Side-chain swaps in a minibinder for a lipoyl-binding domain

The target is a lipoyl-binding domain-containing protein from Acidobacteriota, and the sequence used may be just one domain of it. Its site consists of two loops and a short stretch of strand.

Target sequence: MAIEEGAIATILRVPKSGGIPTTKVRVVRWFKKEGSKVTQGEPVVELETDKVNYELDSPAAGILLKIVAAVDAEVPVGDPLGCIGRLGETLPEF

Starting binder, 86 residues: SNLVKFSKKEAKKMADKLRKLGEPEVAEIVLMGADYSAEVQKNMLANVYADARKEGTMSEDGLKALKDFLREKFGGDEEVIKILNN

The predicted pose of the binder on its target:
Amino acid sequence: MAIEEGAIATILRVPKSGGIPTTKVRVVRWFKKEGSKVTQGEPVVELETDKVNYELDSPAAGILLKIVAAVDAEVPVGDPLGCIGRLGETLPEF
Amino acid sequence: SNLVKFSKKEAKKMADKLRKLGEPEVAEIVLMGADYSAEVQKNMLANVYADARKEGTMSEDGLKALKDFLREKFGGDEEVIKILNN
């Protein structure tokens, strides 16, 4: 396992959905626990809008280092849900 | 959950033990893990243990030391106990 210091973990954010504008989502469930290994493209959290539920995929491989938005949290589009990184990477400020 | 994270002092002590047992890579993981939440510490190290046992990449003494540490710190967690007893 490679350990890199000084790099900053990737923030997982609520994406802007296409079509009908959505301003916020609700966290329905997390599929992964803090400390779990994730692969790029793997579903990590289920989000609810006023129209549909959808699964958000991890943008990167690594470890789910922090969950910022707990289940039932309402999170504006663009806001952090959590962060994913390698061991030793700095947690961003939220 | 009411998990209690291990401290930097505890991590250093365990890392020193692992280094003496010939496991410097696992020792570094324990040290770096000290800066994260108890949930990260638990899940990360339990996976290291499970992978090492499956692949035979740690000595018996090293594997036992890691097992004992996980039981001491996280032995109240059902998932950890399943992994350690497997």

Every structure and binding outcome here is a computed prediction, with no experiment behind it. Each design is made from the best one so far, the current lead, which at first is the starting binder. Swaps always refer to the binder.

The first design is p.Glu28Phe/p.Asn43Gln. Glu28, in helix 2, has no steady partner, while Asn43, in helix 3, hydrogen-bonds to the backbone of target Glu34 and rests against Gly35. Introduce both swaps and what you get is a decline in predicted binding. The binder has no reliable placement. Glutamine may overreach the backbone bond, but either swap could be responsible.

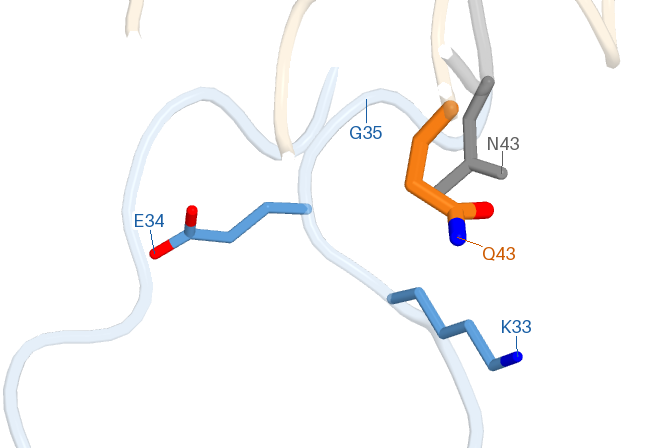
The p.Asn43Gln swap, with the old side chain gray, the new one orange, and target Lys33, Glu34 and Gly35 blue. Here and below, any dashes link polar atoms that lie close in one sampled model; some don't hold up in repeat predictions, and the text doesn't count them.

In helix 5, p.Glu79Asp shortens an acid that forms a salt bridge with target Lys33. The swap is expected to leave the binder holding about as tightly. Aspartate keeps the bridge, so length seems to matter little. The current lead stays.

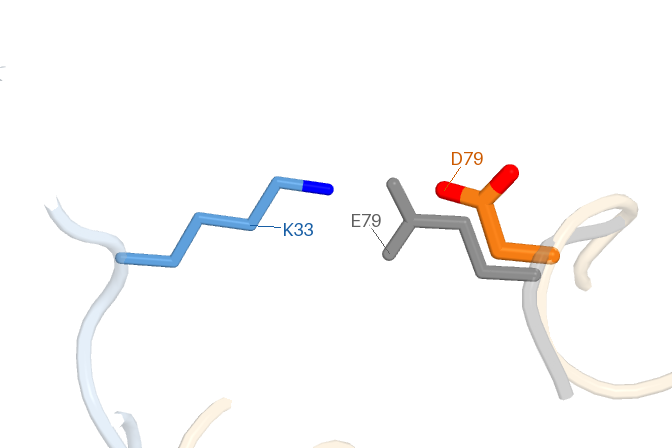
The p.Glu79Asp swap beside target Lys33.

The swap p.Glu79Ala removes that acidic partner of target Lys33 altogether. The prediction reads: probably a worse binder. No dependable complex emerges, but the contrast with aspartate suggests that the negative charge is what counts.

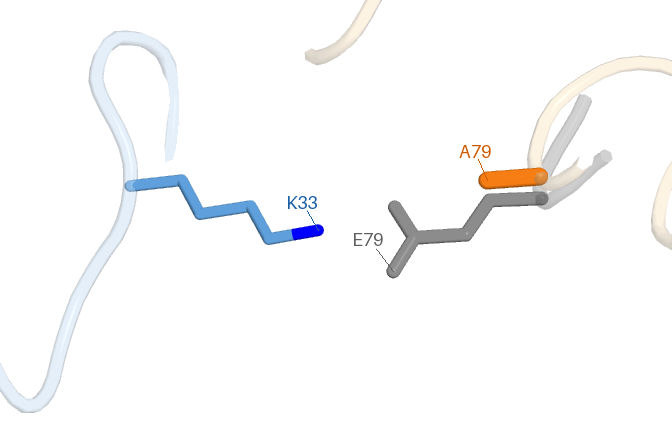
The p.Glu79Ala swap beside target Lys33.

In helix 3, p.Glu39Leu replaces a glutamate lying against target Glu34. With leucine in place, predicted binding falls. Its contacts are uncertain, though a greasy side chain may be a poor neighbor for this charged part of the loop.

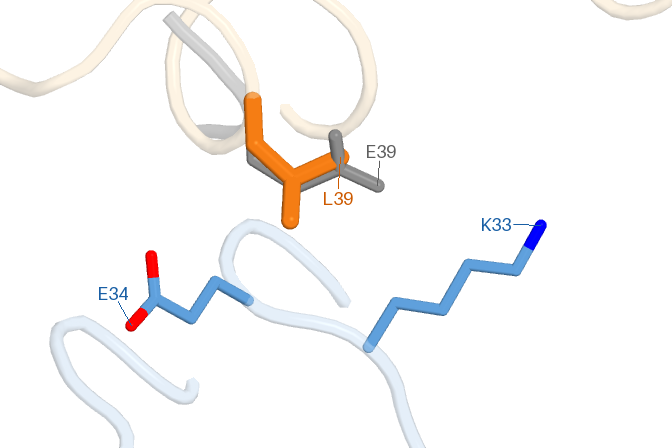
The p.Glu39Leu swap with target Lys33 and Glu34.

Next is p.Met32Asp/p.Tyr36Phe. Met32, in helix 2, leans on target Ile3 and Leu87. Tyr36, in the following binder loop, nestles against target Leu65, Leu87 and Leu91 and hydrogen-bonds to the backbone of Gly88 and Glu89. In this mutant, modelled binding is diminished. The binder's position is unresolved, and this design cannot separate the swaps.

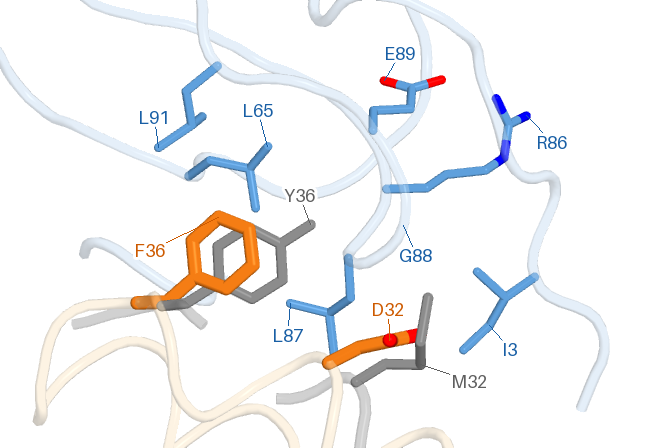
The p.Met32Asp/p.Tyr36Phe swaps with target Ile3, Leu65, Leu87, Gly88, Glu89 and Leu91.

Alone, p.Tyr36Phe keeps the ring that meets the target leucines and deletes its hydroxyl. The calculation suggests poorer binding. No trustworthy structure results, but the likely cost is the hydrogen bonding to target Gly88 and Glu89, which a phenylalanine side chain cannot supply.

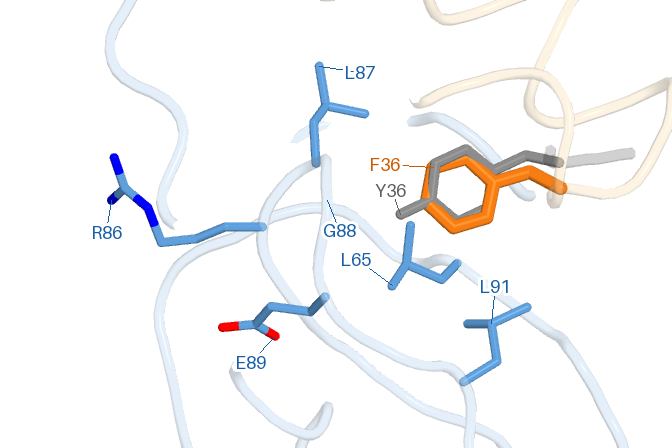
The p.Tyr36Phe swap with target Leu65, Leu87, Gly88, Glu89 and Leu91.

The swap p.Met32Glu puts an acid where methionine touches target Ile3 and Leu87. Introduce it and predicted binding declines. The model settles on no clear arrangement. Pressing a charge against hydrocarbon probably strips away its water and offers nothing in return.

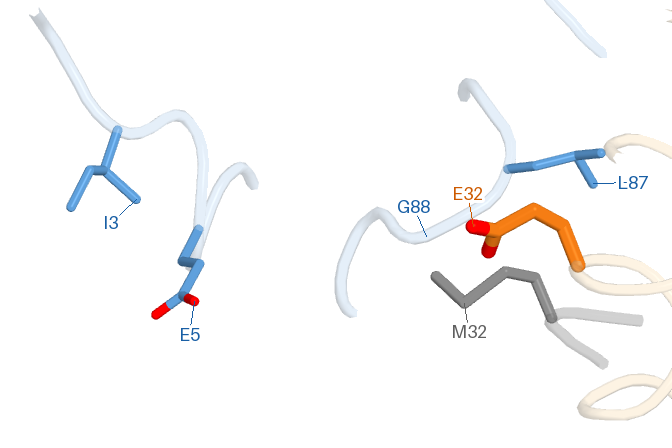
The p.Met32Glu swap with target Ile3, Glu5, Leu87 and Gly88.

In helix 3, p.Asn47Glu changes a residue that only grazes target Gly35. By prediction, this leaves the binder gripping more tightly, and the design becomes the current lead. Glu47 brushes target Gly35, Ser36 and Lys37, and binder Met44 gains contact with target Gly35. Attraction to the lysine may help, although no salt bridge appears.

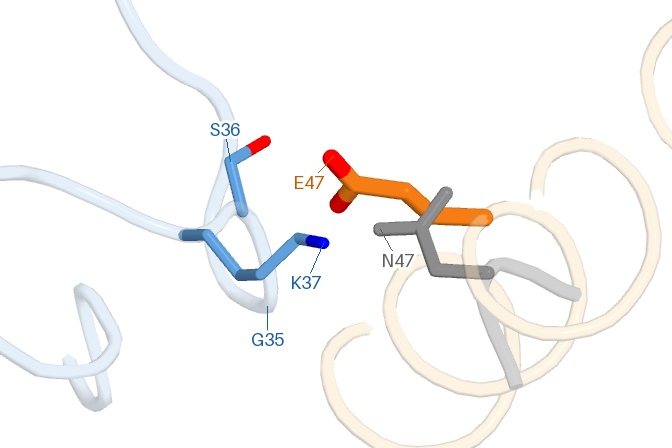
The p.Asn47Glu swap with target Gly35, Ser36 and Lys37.

The pair p.Asn43Thr/p.Glu47Asn reverts that lightly touching glutamate and replaces Asn43, which now lies against target Lys33 and Gly35 while bonding to the Glu34 backbone. The computed verdict: a far worse binder. Its contacts cannot be read with confidence, but both swaps face the same target loop and may loosen the hold on it.

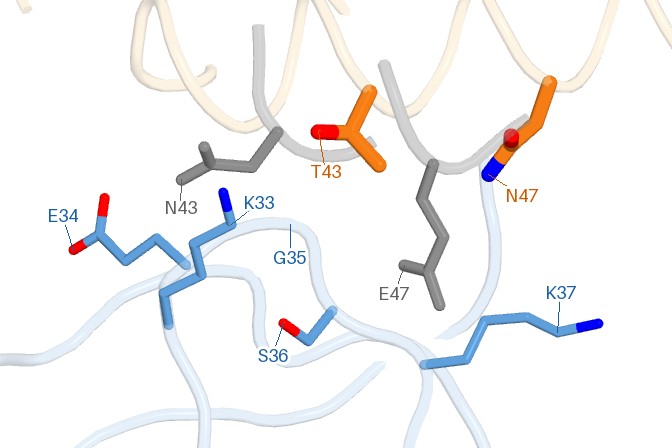
The p.Asn43Thr/p.Glu47Asn swaps with target Lys33 through Lys37.

The swap p.Glu28Gly removes a side chain that, in the current lead, just skims target Ile3. With glycine in place, predicted binding falls sharply. No firm placement is found, and so faint a contact hardly explains the loss. Glycine's flexibility may unsettle helix 2, which carries binder Ile29 and Met32.

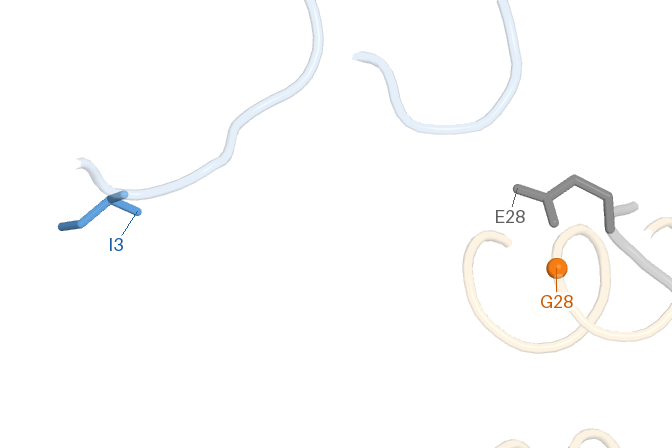
The p.Glu28Gly swap near target Ile3.

At the same spot beside target Ile3, p.Glu28Asp keeps the charge on a shorter side chain. In this mutant, modelled binding is roughly preserved, and the current lead stands. Asp28 has no lasting target contact, so touching Ile3 from here appears dispensable.

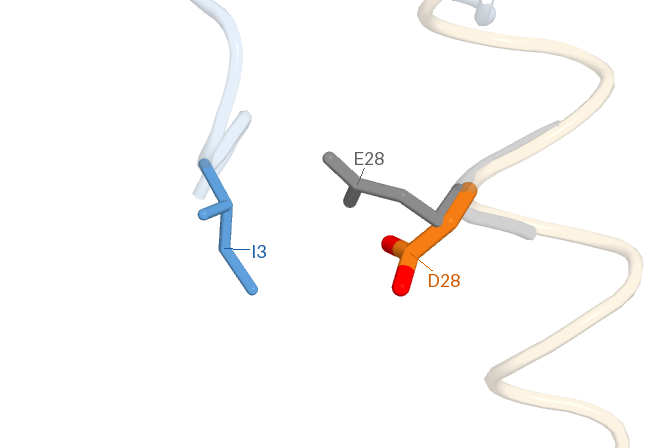
The p.Glu28Asp swap near target Ile3.

In p.Ile29Tyr/p.Glu47Ala, the outgoing isoleucine sits against target Leu87, and the glutamate brushes target Gly35 through Lys37. The calculation points to poorer binding. The bound geometry is unclear. Tyrosine could crowd the leucine, alanine could forfeit attraction to the lysine, or both.

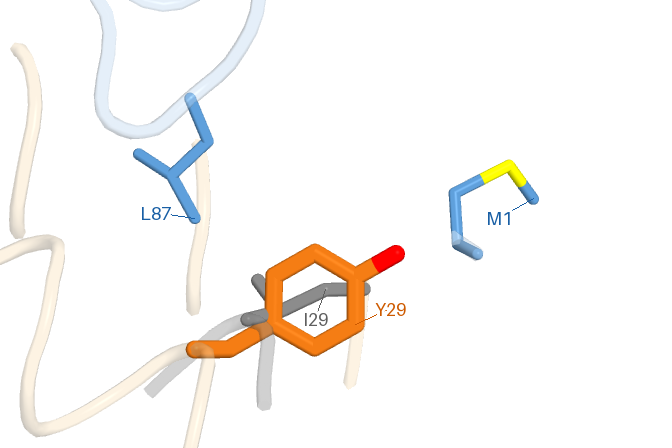
The p.Ile29Tyr swap with target Met1 and Leu87.

In helix 3, p.Met44Ala trims a side chain that spans target Gly35 and Leu87. Make this swap and you get a drop in predicted binding. Alanine scarcely reaches either, while binder Ile29 loses target Leu87 and binder Asn43 loses target Lys33. Binder Glu47 gains a salt bridge to target Lys37, which apparently cannot repay the lost packing.

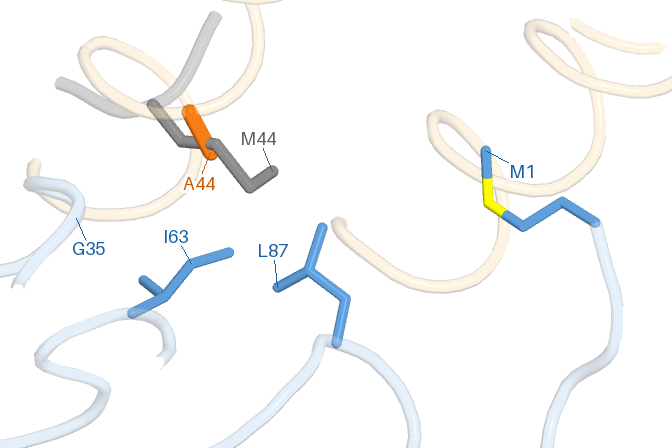
The p.Met44Ala swap with target Met1, Gly35, Ile63 and Leu87.

The design p.Tyr36Lys/p.Glu47Asn replaces both the tyrosine that engages the target's leucines and loop backbone and the glutamate near target Lys37. The pair is expected to leave the binder holding far less tightly. No credible complex forms in the model. Lysine probably suits the leucine patch poorly, though its share of the loss is not isolated.

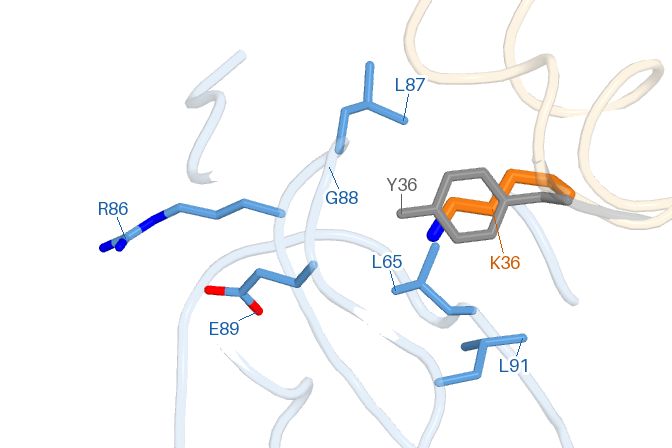
The p.Tyr36Lys swap, laid onto the earlier design's pose, with target Leu65, Arg86 through Glu89, and Leu91.

By itself, p.Asn43Thr changes the residue that bonds to the backbone of target Glu34, between Lys33 and Gly35. The prediction: a much worse binder, even with Glu47 retained. New contacts are undetermined. Short, branched threonine probably cannot reproduce the hydrogen bond made by asparagine.

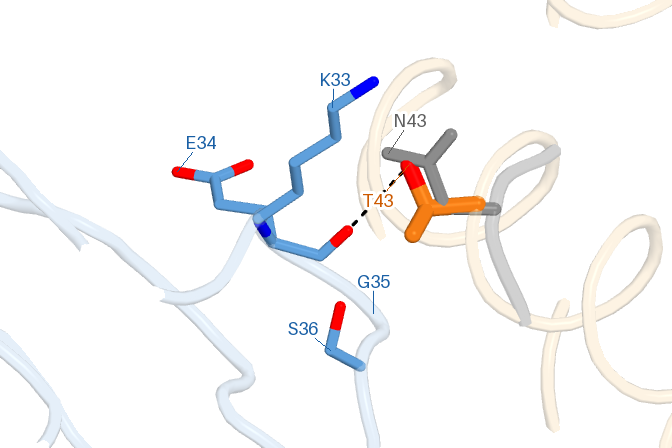
The p.Asn43Thr swap with target Lys33 through Ser36.

The pair p.Glu28Asp/p.Glu47Asn alters glancing contacts with target Ile3 and with target Gly35 through Lys37, respectively. With both in place, predicted binding falls. Neither new residue holds a steady contact, and binder Met44 lets go of target Gly35. Since p.Glu28Asp alone is about neutral, position 47 is the likely cause.

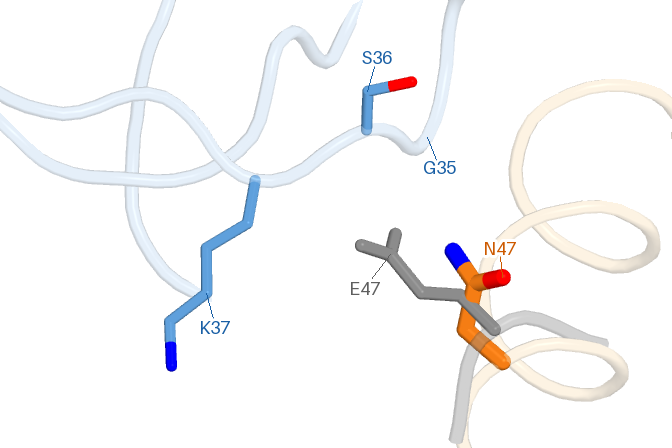
The p.Glu47Asn swap with target Gly35, Ser36 and Lys37.

The design p.Glu28Asp/p.Glu47Lys alters the same light contacts, this time reversing the charge near target Lys37. In this mutant, computed binding is greatly diminished. There is no reliable structure to inspect, but repulsion between the lysines would fit the trend at position 47: acid ahead of amide, and amide ahead of base.

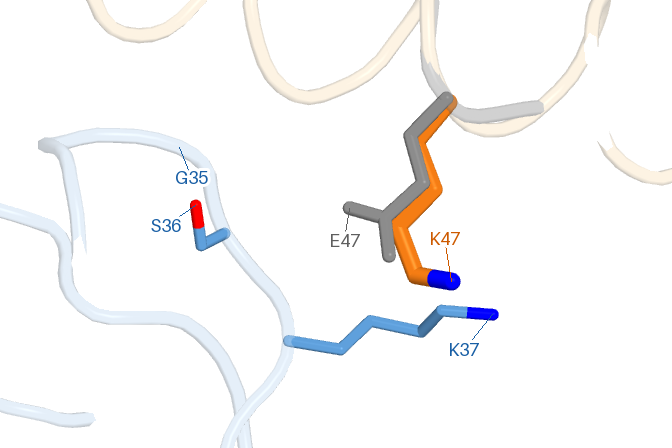
The p.Glu47Lys swap, laid onto the earlier design's pose, with target Gly35, Ser36 and Lys37.

In helix 3, p.Glu39Thr/p.Val48His replaces the glutamate against target Glu34 and a valine with no steady target partner. The calculation suggests far better binding, and this becomes the current lead. Thr39 only grazes target Glu34, His48 finds no regular partner, and binder Tyr36 loses its packing with target Leu87 and Leu91. These contacts do not explain the gain. Threonine might ease repulsion between acids while staying polar, unlike leucine, but neither swap is tested alone.

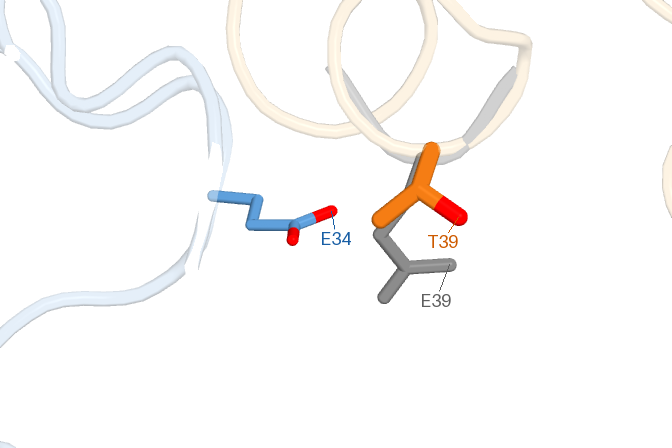
The p.Glu39Thr swap beside target Glu34.

In helix 2, p.Met32Leu/p.Asp35Asn changes a methionine now resting only on target Leu87 and an aspartate with no stable target contact. Introduce the pair and what you get is an improvement in predicted binding, so both are carried forward. Leu32 keeps the methionine's contact, Asn35 gains none, and binder Tyr36 regains target Leu87. Leucine may fit the patch more snugly, or losing a negative charge may help; the credit cannot be divided.

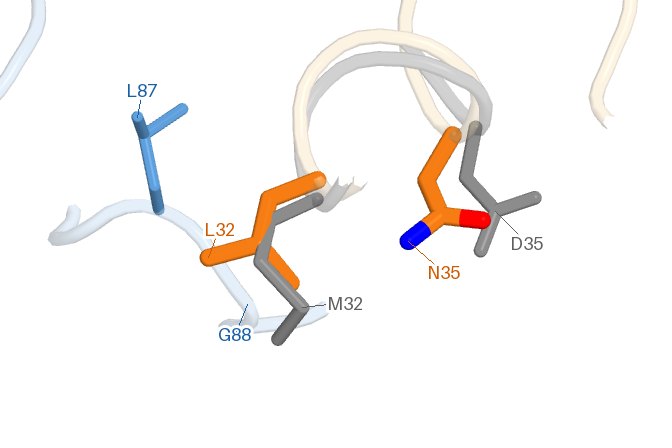
The p.Met32Leu/p.Asp35Asn swaps with target Leu87 and Gly88.

The best design overall is therefore p.Met32Leu/p.Asp35Asn/p.Glu39Thr/p.Asn47Glu/p.Val48His. It is predicted to bind far better than the starting binder, and its interface is modelled with confidence.

Final sequence: SNLVKFSKKEAKKMADKLRKLGEPEVAEIVLLGANYSATVQKNMLAEHYADARKEGTMSEDGLKALKDFLREKFGGDEEVIKILNN

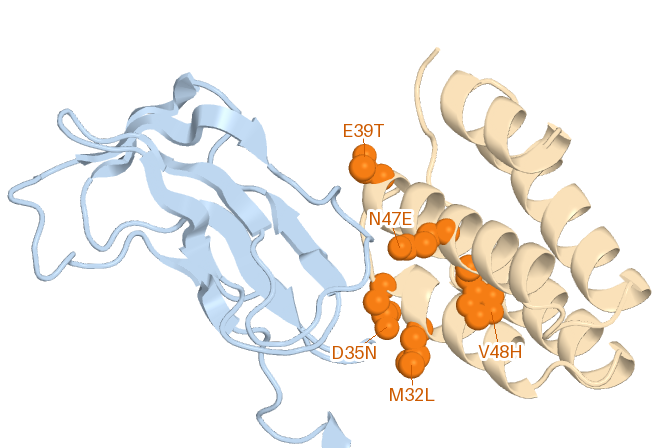
The final complex, with the target pale blue, the binder pale orange, and side chains that differ from the start as orange spheres.

The predictions favor a binder that covers target Leu65 and Leu87 with hydrophobic side chains and hydrogen-bonds to the backbone of both loops. Binder Ile29, Leu32 and Met44 gather around target Leu87, with Met44 long enough to reach target Gly35 too, while binder Val40 lies against target Glu34, Gly35 and Leu65. Position 36 favors tyrosine, whose ring meets the leucines and whose hydroxyl likely secures target Gly88 and Glu89. Position 43 favors asparagine for the backbone of target Glu34.

Around this core, the predictions favor acids near the target's lysines: glutamate or aspartate at binder position 79 for Lys33, and glutamate at 47, which in the final model hydrogen-bonds to the backbone of Lys37. Binder Thr39 with His48, and Leu32 with Asn35, are supported only as pairs. The predictions advise against an acid at 32, losing the hydroxyl at 36, leucine at 39, threonine at 43, alanine at 44 or 79, a positive charge at 47, and glycine in the helix at 28.